The target is a bacterial type II toxin-antitoxin system HicA family toxin: MPKNIPSLKPKELIKLLEQAGCTFHREGKGDHCLYTREVDGKRRVVPIYMGAREMSPGYVLRIFRQFGFTDEEVESLLS

The starting binder is an antibody Fv with a heavy and a light chain: VH: QVQLVQSGAEVKKPGASVKVSCKAFGYTSTSYFMHWVRQAPGQGLEWVGWIDIDSGNTNYAQKFQGRVTMTRDTSISTAYMELSRLRSDDTAVYYCARTPPGTDYLDIWGQGTMVTVSS VL: DIQMTQSPSSVSASVGDRVTIACRASESISIILNWYQQRPGKAPQLLIYAAKYLQSGVPSRFSGSGSGTDFTLTINSLQPEDFATYYCQQSYNTPWTFGGGTKLEIK

Here is the predicted structure of the unmutated complex.
Amino acid sequence: MPKNIPSLKPKELIKLLEQAGCTFHREGKGDHCLYTREVDGKRRVVPIYMGAREMSPGYVLRIFRQFGFTDEEVESLLS
Amino acid sequence: QVQLVQSGAEVKKPGASVKVSCKAFGYTSTSYFMHWVRQAPGQGLEWVGWIDIDSGNTNYAQKFQGRVTMTRDTSISTAYMELSRLRSDDTAVYYCARTPPGTDYLDIWGQGTMVTVSS
Amino acid sequence: DIQMTQSPSSVSASVGDRVTIACRASESISIILNWYQQRPGKAPQLLIYAAKYLQSGVPSRFSGSGSGTDFTLTINSLQPEDFATYYCQQSYNTPWTFGGGTKLEIK
């Protein structure tokens, strides 16, 4: 269970996602970029809003969960 | 001016359905989530669910699963919530409220729609 | 589901007083906690997000604190327009859930 979920700037979130194995797919609509992750034979495509100065902690958590990271993995990545 | 304007009050009998609308003004709604939250008379707030306006994907609180349907029409910037098989304890004010992209809070709320269910 | 417990359920106070409202989550929600104000007959309005950040236009007499399971909303130097019902709300897990509310009344 992740205890200390921060707010992050978009580029900070992207850096963590790339370090965790997510890769850029393409630009999307409305200031979104699409990233992908392969996990357990499934490909996940997640739009990430890049237009905010900072992303809220709840949004950050939701993005990691959409890529299929467990709460334990999220805790490890954010520590 | 950013605002959400909801349809008017409804009076229904038990067993009927109601469909409430929520029209968005002053912003481009497709990047936002729309939530529905209800409040029974004299009671607190209860989350019903959300719709991703862009994709149409929904998430409903389990107690409403099977009775609620959330939809949208992006051409008129309008979201809808339909609740079926109404019972008297569904009597409440129903609010729409938005979540800006990149956030997890409800920054703008509609004025509310009173739905009364009585025999 | 994450239960949010607010206390007290009501409080009477005078203009100029300092009021503190508590909110407890049934499990850790980090700082993913919002506060709303609802005046009688009106829709709720966002006051605070991420436990402590004031929404644009909210007076500085409002403040929030806490993390994990225990959170507080503080109103310093209470004004007449602050008499309303206050709700905490978690957005950590779906279903999103609200506390039961705290009604702030004029003494």

Numbering is sequential along each chain, and binder residues are always marked heavy or light. The site centers on target S56 and the helix that follows it. Heavy CDR3 hydrogen-bonds to target S56, G58 and R62 and rests against target Y49 on a strand. The light chain covers target P57, G58, L61 and R65 on the helix, along with the target's N-terminal loop. All structures and effects here are computed rather than measured, and each outcome comes from comparing predicted interfaces. Every design is built on the best one so far, called the parent sequence.

Carrying light Y92N, the binder is predicted to bind far worse than the parent sequence. The tyrosine, in light CDR3, lies against target L61 and hydrogen-bonds through its backbone to target R65. With asparagine, no reliable pose emerges. The small amide could still offer the backbone bond, so the likely loss is the ring's packing.

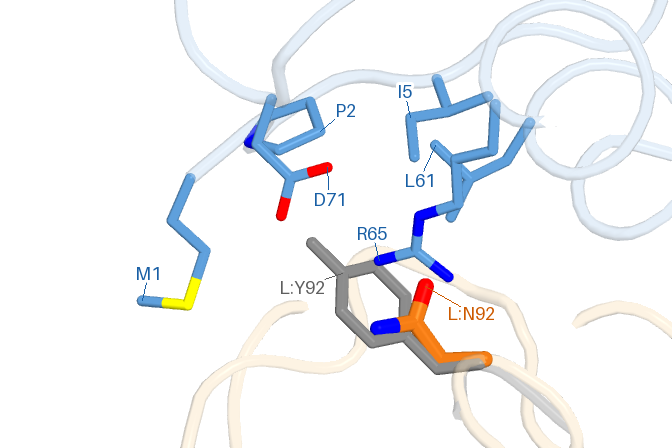
Light Y92N near target L61 and R65, with the old side chain gray, the new one orange and target residues blue. Only one of the repeated predictions is pictured each time, with dashes for its possible hydrogen bonds; the text goes by what most predictions agree on, which may be fewer bonds.

Heavy S31I, within CDR1, favors predicted binding and joins the parent sequence. Serine only grazes target G30 and H32, whereas isoleucine packs against target H32, probably because its larger nonpolar surface can cover the ring. Elsewhere, heavy D54 gains a salt bridge to target K29 and light Y92 meets target M1, while hydrogen bonds from heavy T103 to target R62 and from heavy D104 to target G58 disappear.

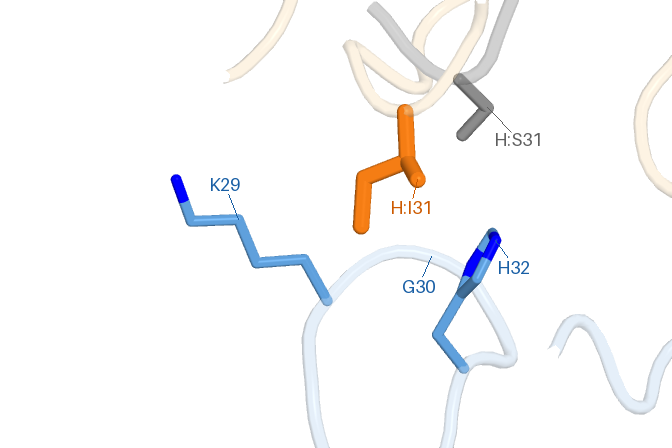
Heavy S31I beside target K29, G30 and H32.

Heavy G102D renders the binder far less potent in the prediction. This CDR3 glycine makes a backbone-to-backbone hydrogen bond with target S56, and the aspartate design cannot be placed with confidence. Such a close approach of main chains may leave no room for a side chain.

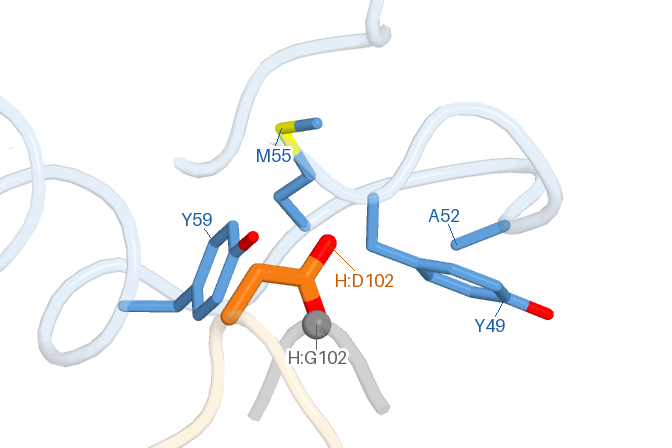
Heavy G102D with target Y49, A52, M55 and Y59.

For heavy Y105R, the model returns greatly impaired binding. Both side chains merely brush target S56 from CDR3, and heavy G102 even gains a hydrogen bond to that serine. The contacts do not explain the loss.

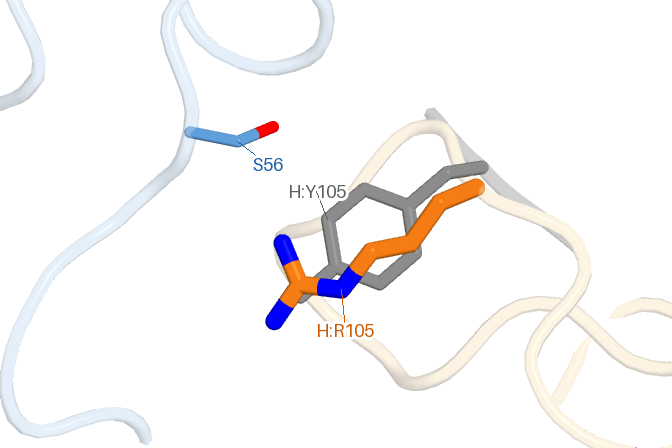
Heavy Y105R next to target S56.

Light W96R brings essentially no predicted change from the parent sequence and is not kept. The CDR3 tryptophan scarcely reaches target R62. Arginine puts a like charge near that residue, but any repulsion appears to cost little.

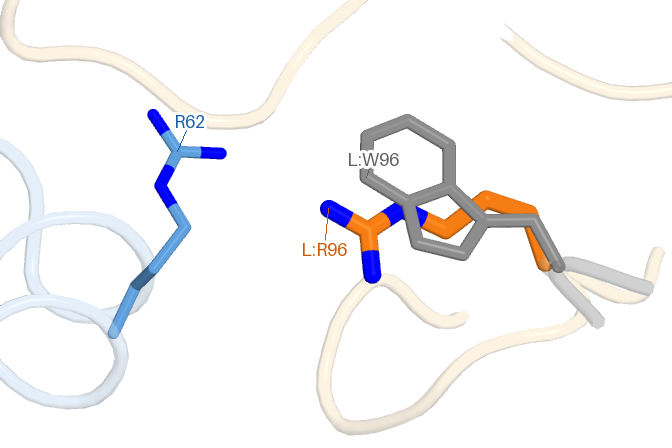
Light W96R next to target R62.

With light S30R, the binder is severely impaired in modelled binding. In the parent sequence, this CDR1 serine hydrogen-bonds to the backbone of target P2 and sits against target I5. Arginine leaves the pose uncertain, perhaps because a long, positive side chain is poorly suited to a place near target K3.

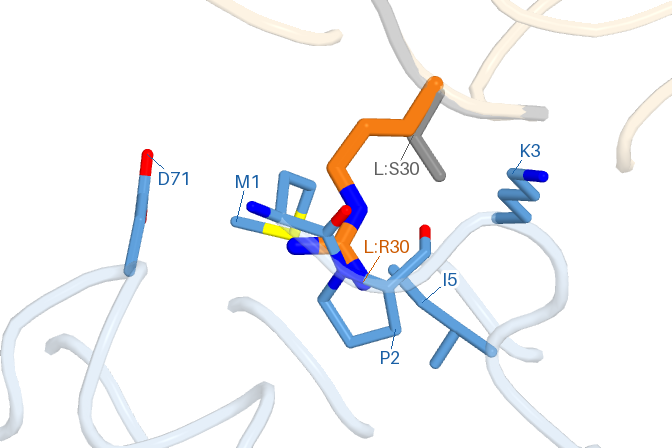
Light S30R among target M1, P2, K3 and I5.

Heavy G102L and light S91Y, one in each CDR3, together strongly disfavor predicted binding. The glycine pairs with the backbone of target S56, the serine only skims target R62, and the new design has no dependable pose. Crowding at the glycine position would fit the aspartate result, although the two substitutions cannot be separated.

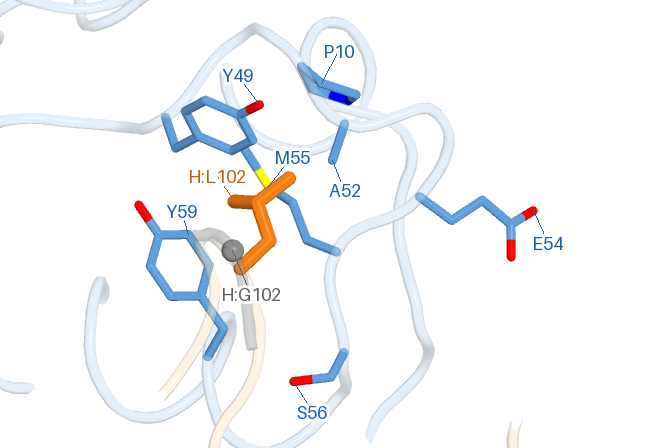
Heavy G102L with target Y49, M55, S56 and Y59.

Heavy D104S with light Y92F makes the binder much less potent, as modelled. The aspartate hydrogen-bonds to target S56 through both backbone and side chain and lies on target G58, where its charge may suit the start of the helix. Serine is shorter and neutral, while phenylalanine keeps the ring that meets target M1 and L61 but lacks the hydroxyl. No convincing complex forms, and either substitution could be responsible.

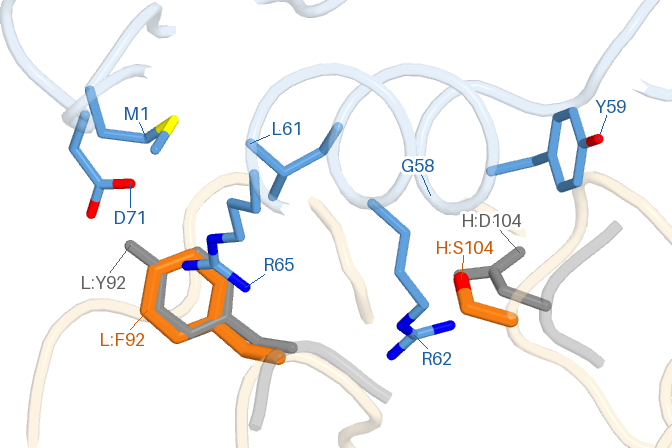
Light Y92F and heavy D104S with target M1, G58, L61 and R65.

The prediction for light S30M is roughly unaltered binding, so serine stays. Methionine keeps the contact with target I5 but gives up the hydrogen bond to target P2. Light I32 also loses its packing on target P57, as does light Y92 on target M1. The serine's bond thus seems dispensable, and arginine's problem here is more plausibly charge than length alone.

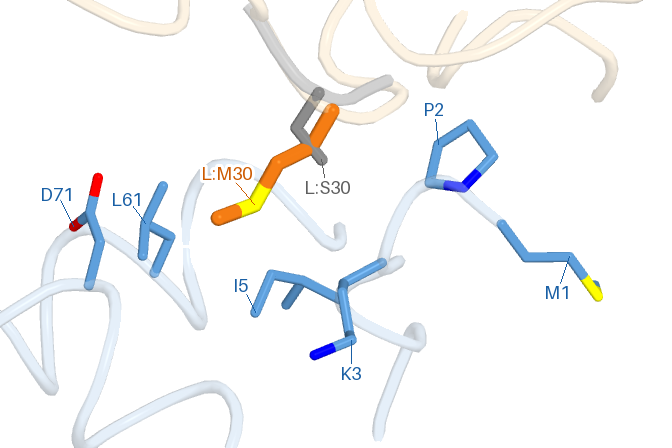
Light S30M among target M1, P2, K3 and I5.

Heavy P101L is a large predicted regression from the parent sequence. Proline rests against target Y49, and the leucine design finds no settled pose. Since leucine is also nonpolar, what matters is probably proline's compact shape or its restraint of the CDR3 backbone.

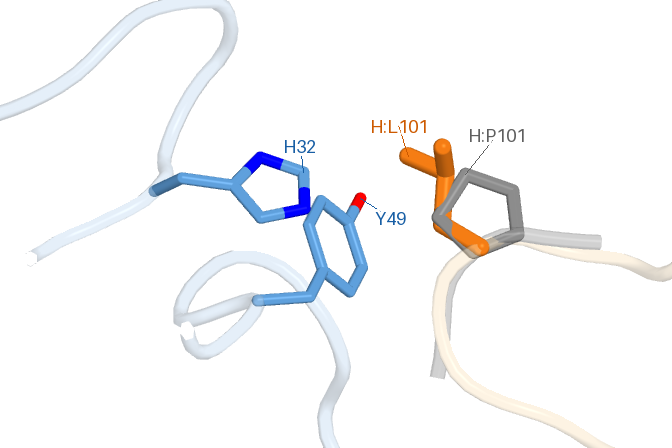
Heavy P101L beside target H32 and Y49.

Carrying heavy G102Y, the binder is expected to bind far more weakly. Again there is no trustworthy pose to preserve the backbone bond with target S56. Acidic and aromatic side chains each fail on their own here, which suggests a need for glycine's small size or backbone freedom.

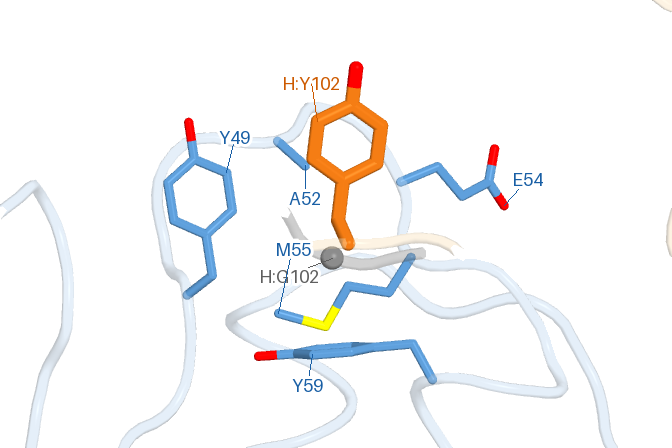
Heavy G102Y with target Y49, A52, M55 and Y59.

Heavy D104E and light S91Y together weigh heavily against binding in the model. Glutamate retains the charge, but its extra carbon could misalign the hydrogen bond to target S56. Tyrosine adds bulk near target R62. The pose is unresolved, and because neither substitution appears alone, the cause remains open.

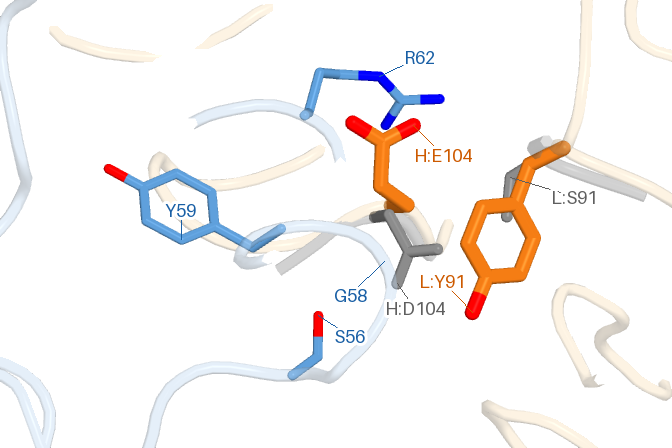
Heavy D104E and light S91Y with target S56, G58, Y59 and R62.

Heavy Y105F with light Y92R renders the binder far less potent by prediction. The first removes a hydroxyl from a residue that hardly meets target S56. The second replaces the ring on target M1 and L61 with a positive charge near target R65. The latter looks more disruptive, but this design, which has no secure pose, cannot establish that.

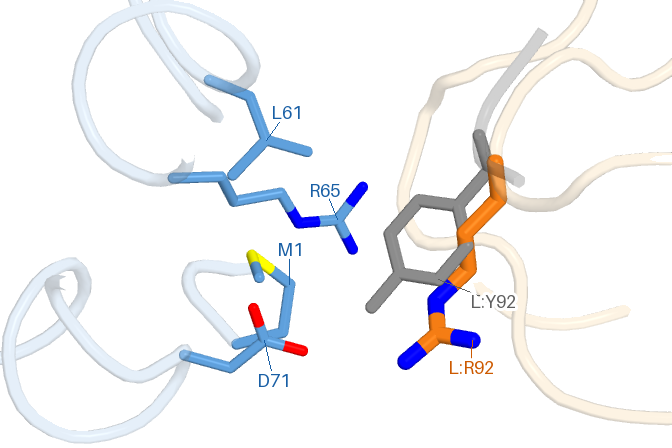
Light Y92R with target M1, L61, R65 and D71.

For heavy F33Q with heavy P100V, the model returns improved binding, and both enter the parent sequence. Neither original residue has a steady target contact. The CDR1 glutamine now just reaches target R62, for which an amide is a plausible partner, while the CDR3 valine still makes no lasting contact. Heavy I31 gains packing on target P47 and light I32 on target I5, although the salt bridge from heavy D54 to target K29 goes. The loops may settle differently, but neither substitution can take the credit alone.

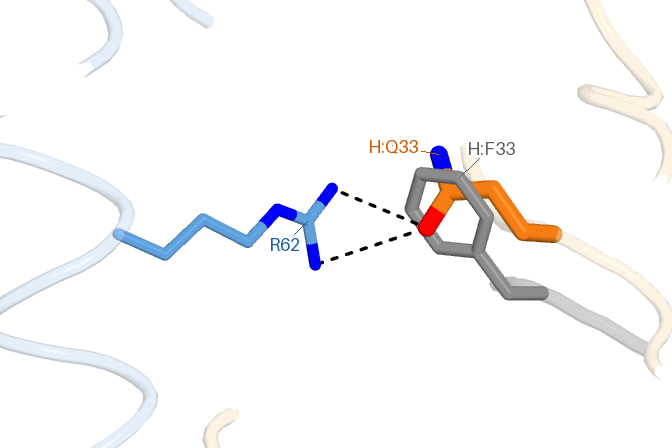
Heavy F33Q next to target R62.

Heavy P101Q with heavy D104A falls far below the parent sequence in predicted binding. The pair removes both the proline ring on target Y49 and the carboxylate that bonds to target S56, and no credible pose remains. Either loss might be enough.

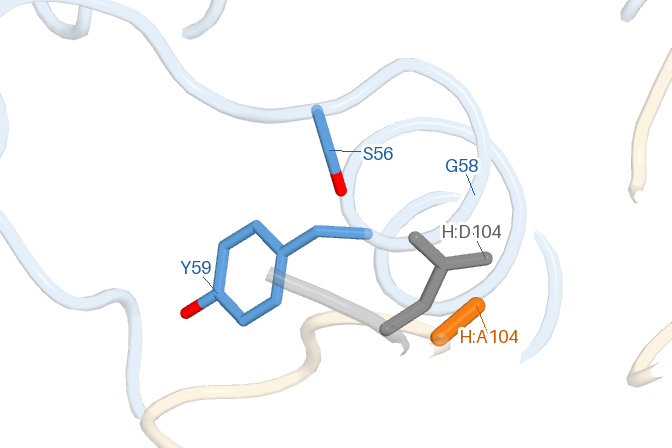
Heavy D104A with target S56, G58 and Y59.

With light Y92R alone, predicted binding is greatly impaired. The ring that covers target M1 and L61 is gone, and the binder's placement becomes uncertain. Repulsion from target R65 may contribute, but neutral asparagine also fails, so lost aromatic packing is the simpler inference.

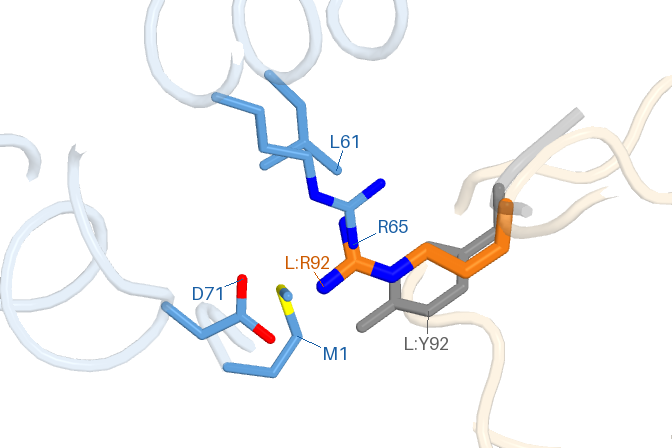
Light Y92R near target M1, L61 and R65.

Heavy D107G, within CDR3, favors modelled binding and is kept. Neither aspartate nor glycine holds a contact with the target, but heavy T103 now packs against target S56. The benefit is presumably indirect, with the loss of charge or added flexibility letting the loop adjust.

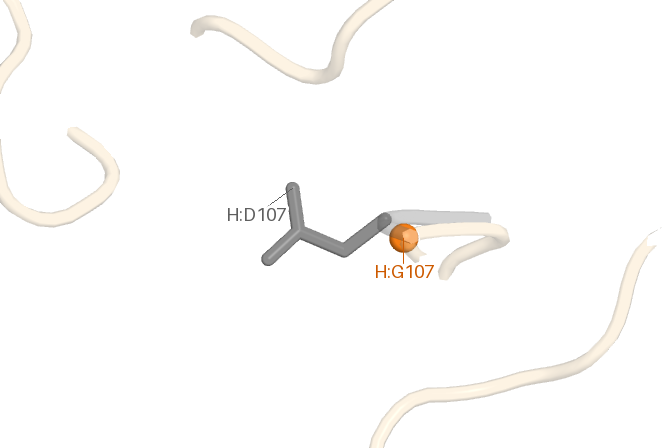
Heavy D107G, with no target residue close enough to be drawn.

The best design overall carries heavy S31I, F33Q, P100V and D107G. It has a confidently modelled interface and is predicted to bind far better than the start: VH: QVQLVQSGAEVKKPGASVKVSCKAFGYTSTIYQMHWVRQAPGQGLEWVGWIDIDSGNTNYAQKFQGRVTMTRDTSISTAYMELSRLRSDDTAVYYCARTVPGTDYLGIWGQGTMVTVSS VL: DIQMTQSPSSVSASVGDRVTIACRASESISIILNWYQQRPGKAPQLLIYAAKYLQSGVPSRFSGSGSGTDFTLTINSLQPEDFATYYCQQSYNTPWTFGGGTKLEIK

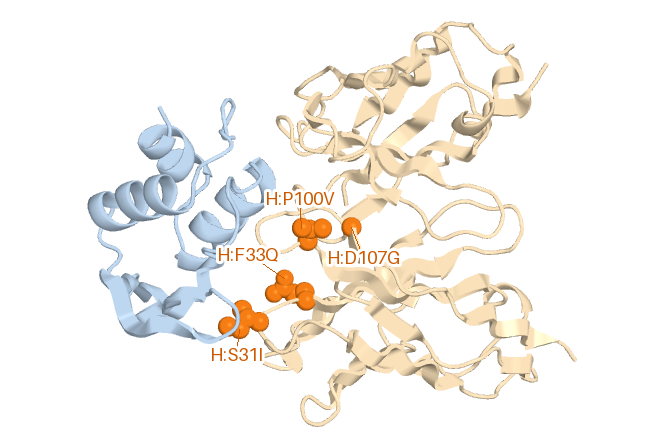
The whole final complex, with the target pale blue, the binder pale orange and side chains that differ from the start as orange spheres.

The predictions favor a binder that holds target S56 and the adjoining helix with a closely fitted heavy CDR3. That means proline at heavy 101 against target Y49 and glycine at heavy 102 for the backbone bond. It probably also means aspartate at heavy 104, although that position is only ever changed alongside another. Light Y92 supplies an aromatic ring for target M1 and L61 and, in the final complex, hydrogen bonds to target R65 and D71. Light N93 also bonds to target R65, while the nonpolar light I31, I32 and A50 cover target P57.

The predicted gains lie around this core: a nonpolar side chain at heavy 31 for target H32 and P47, glycine at heavy 107, and the pairing of heavy V100 with heavy Q33, which ends up hydrogen-bonded to target R62. The predictions argue against adding a side chain at heavy 102, replacing the proline at heavy 101, exchanging the light 92 ring for a polar or charged group, and placing arginine at light 30 or heavy 105.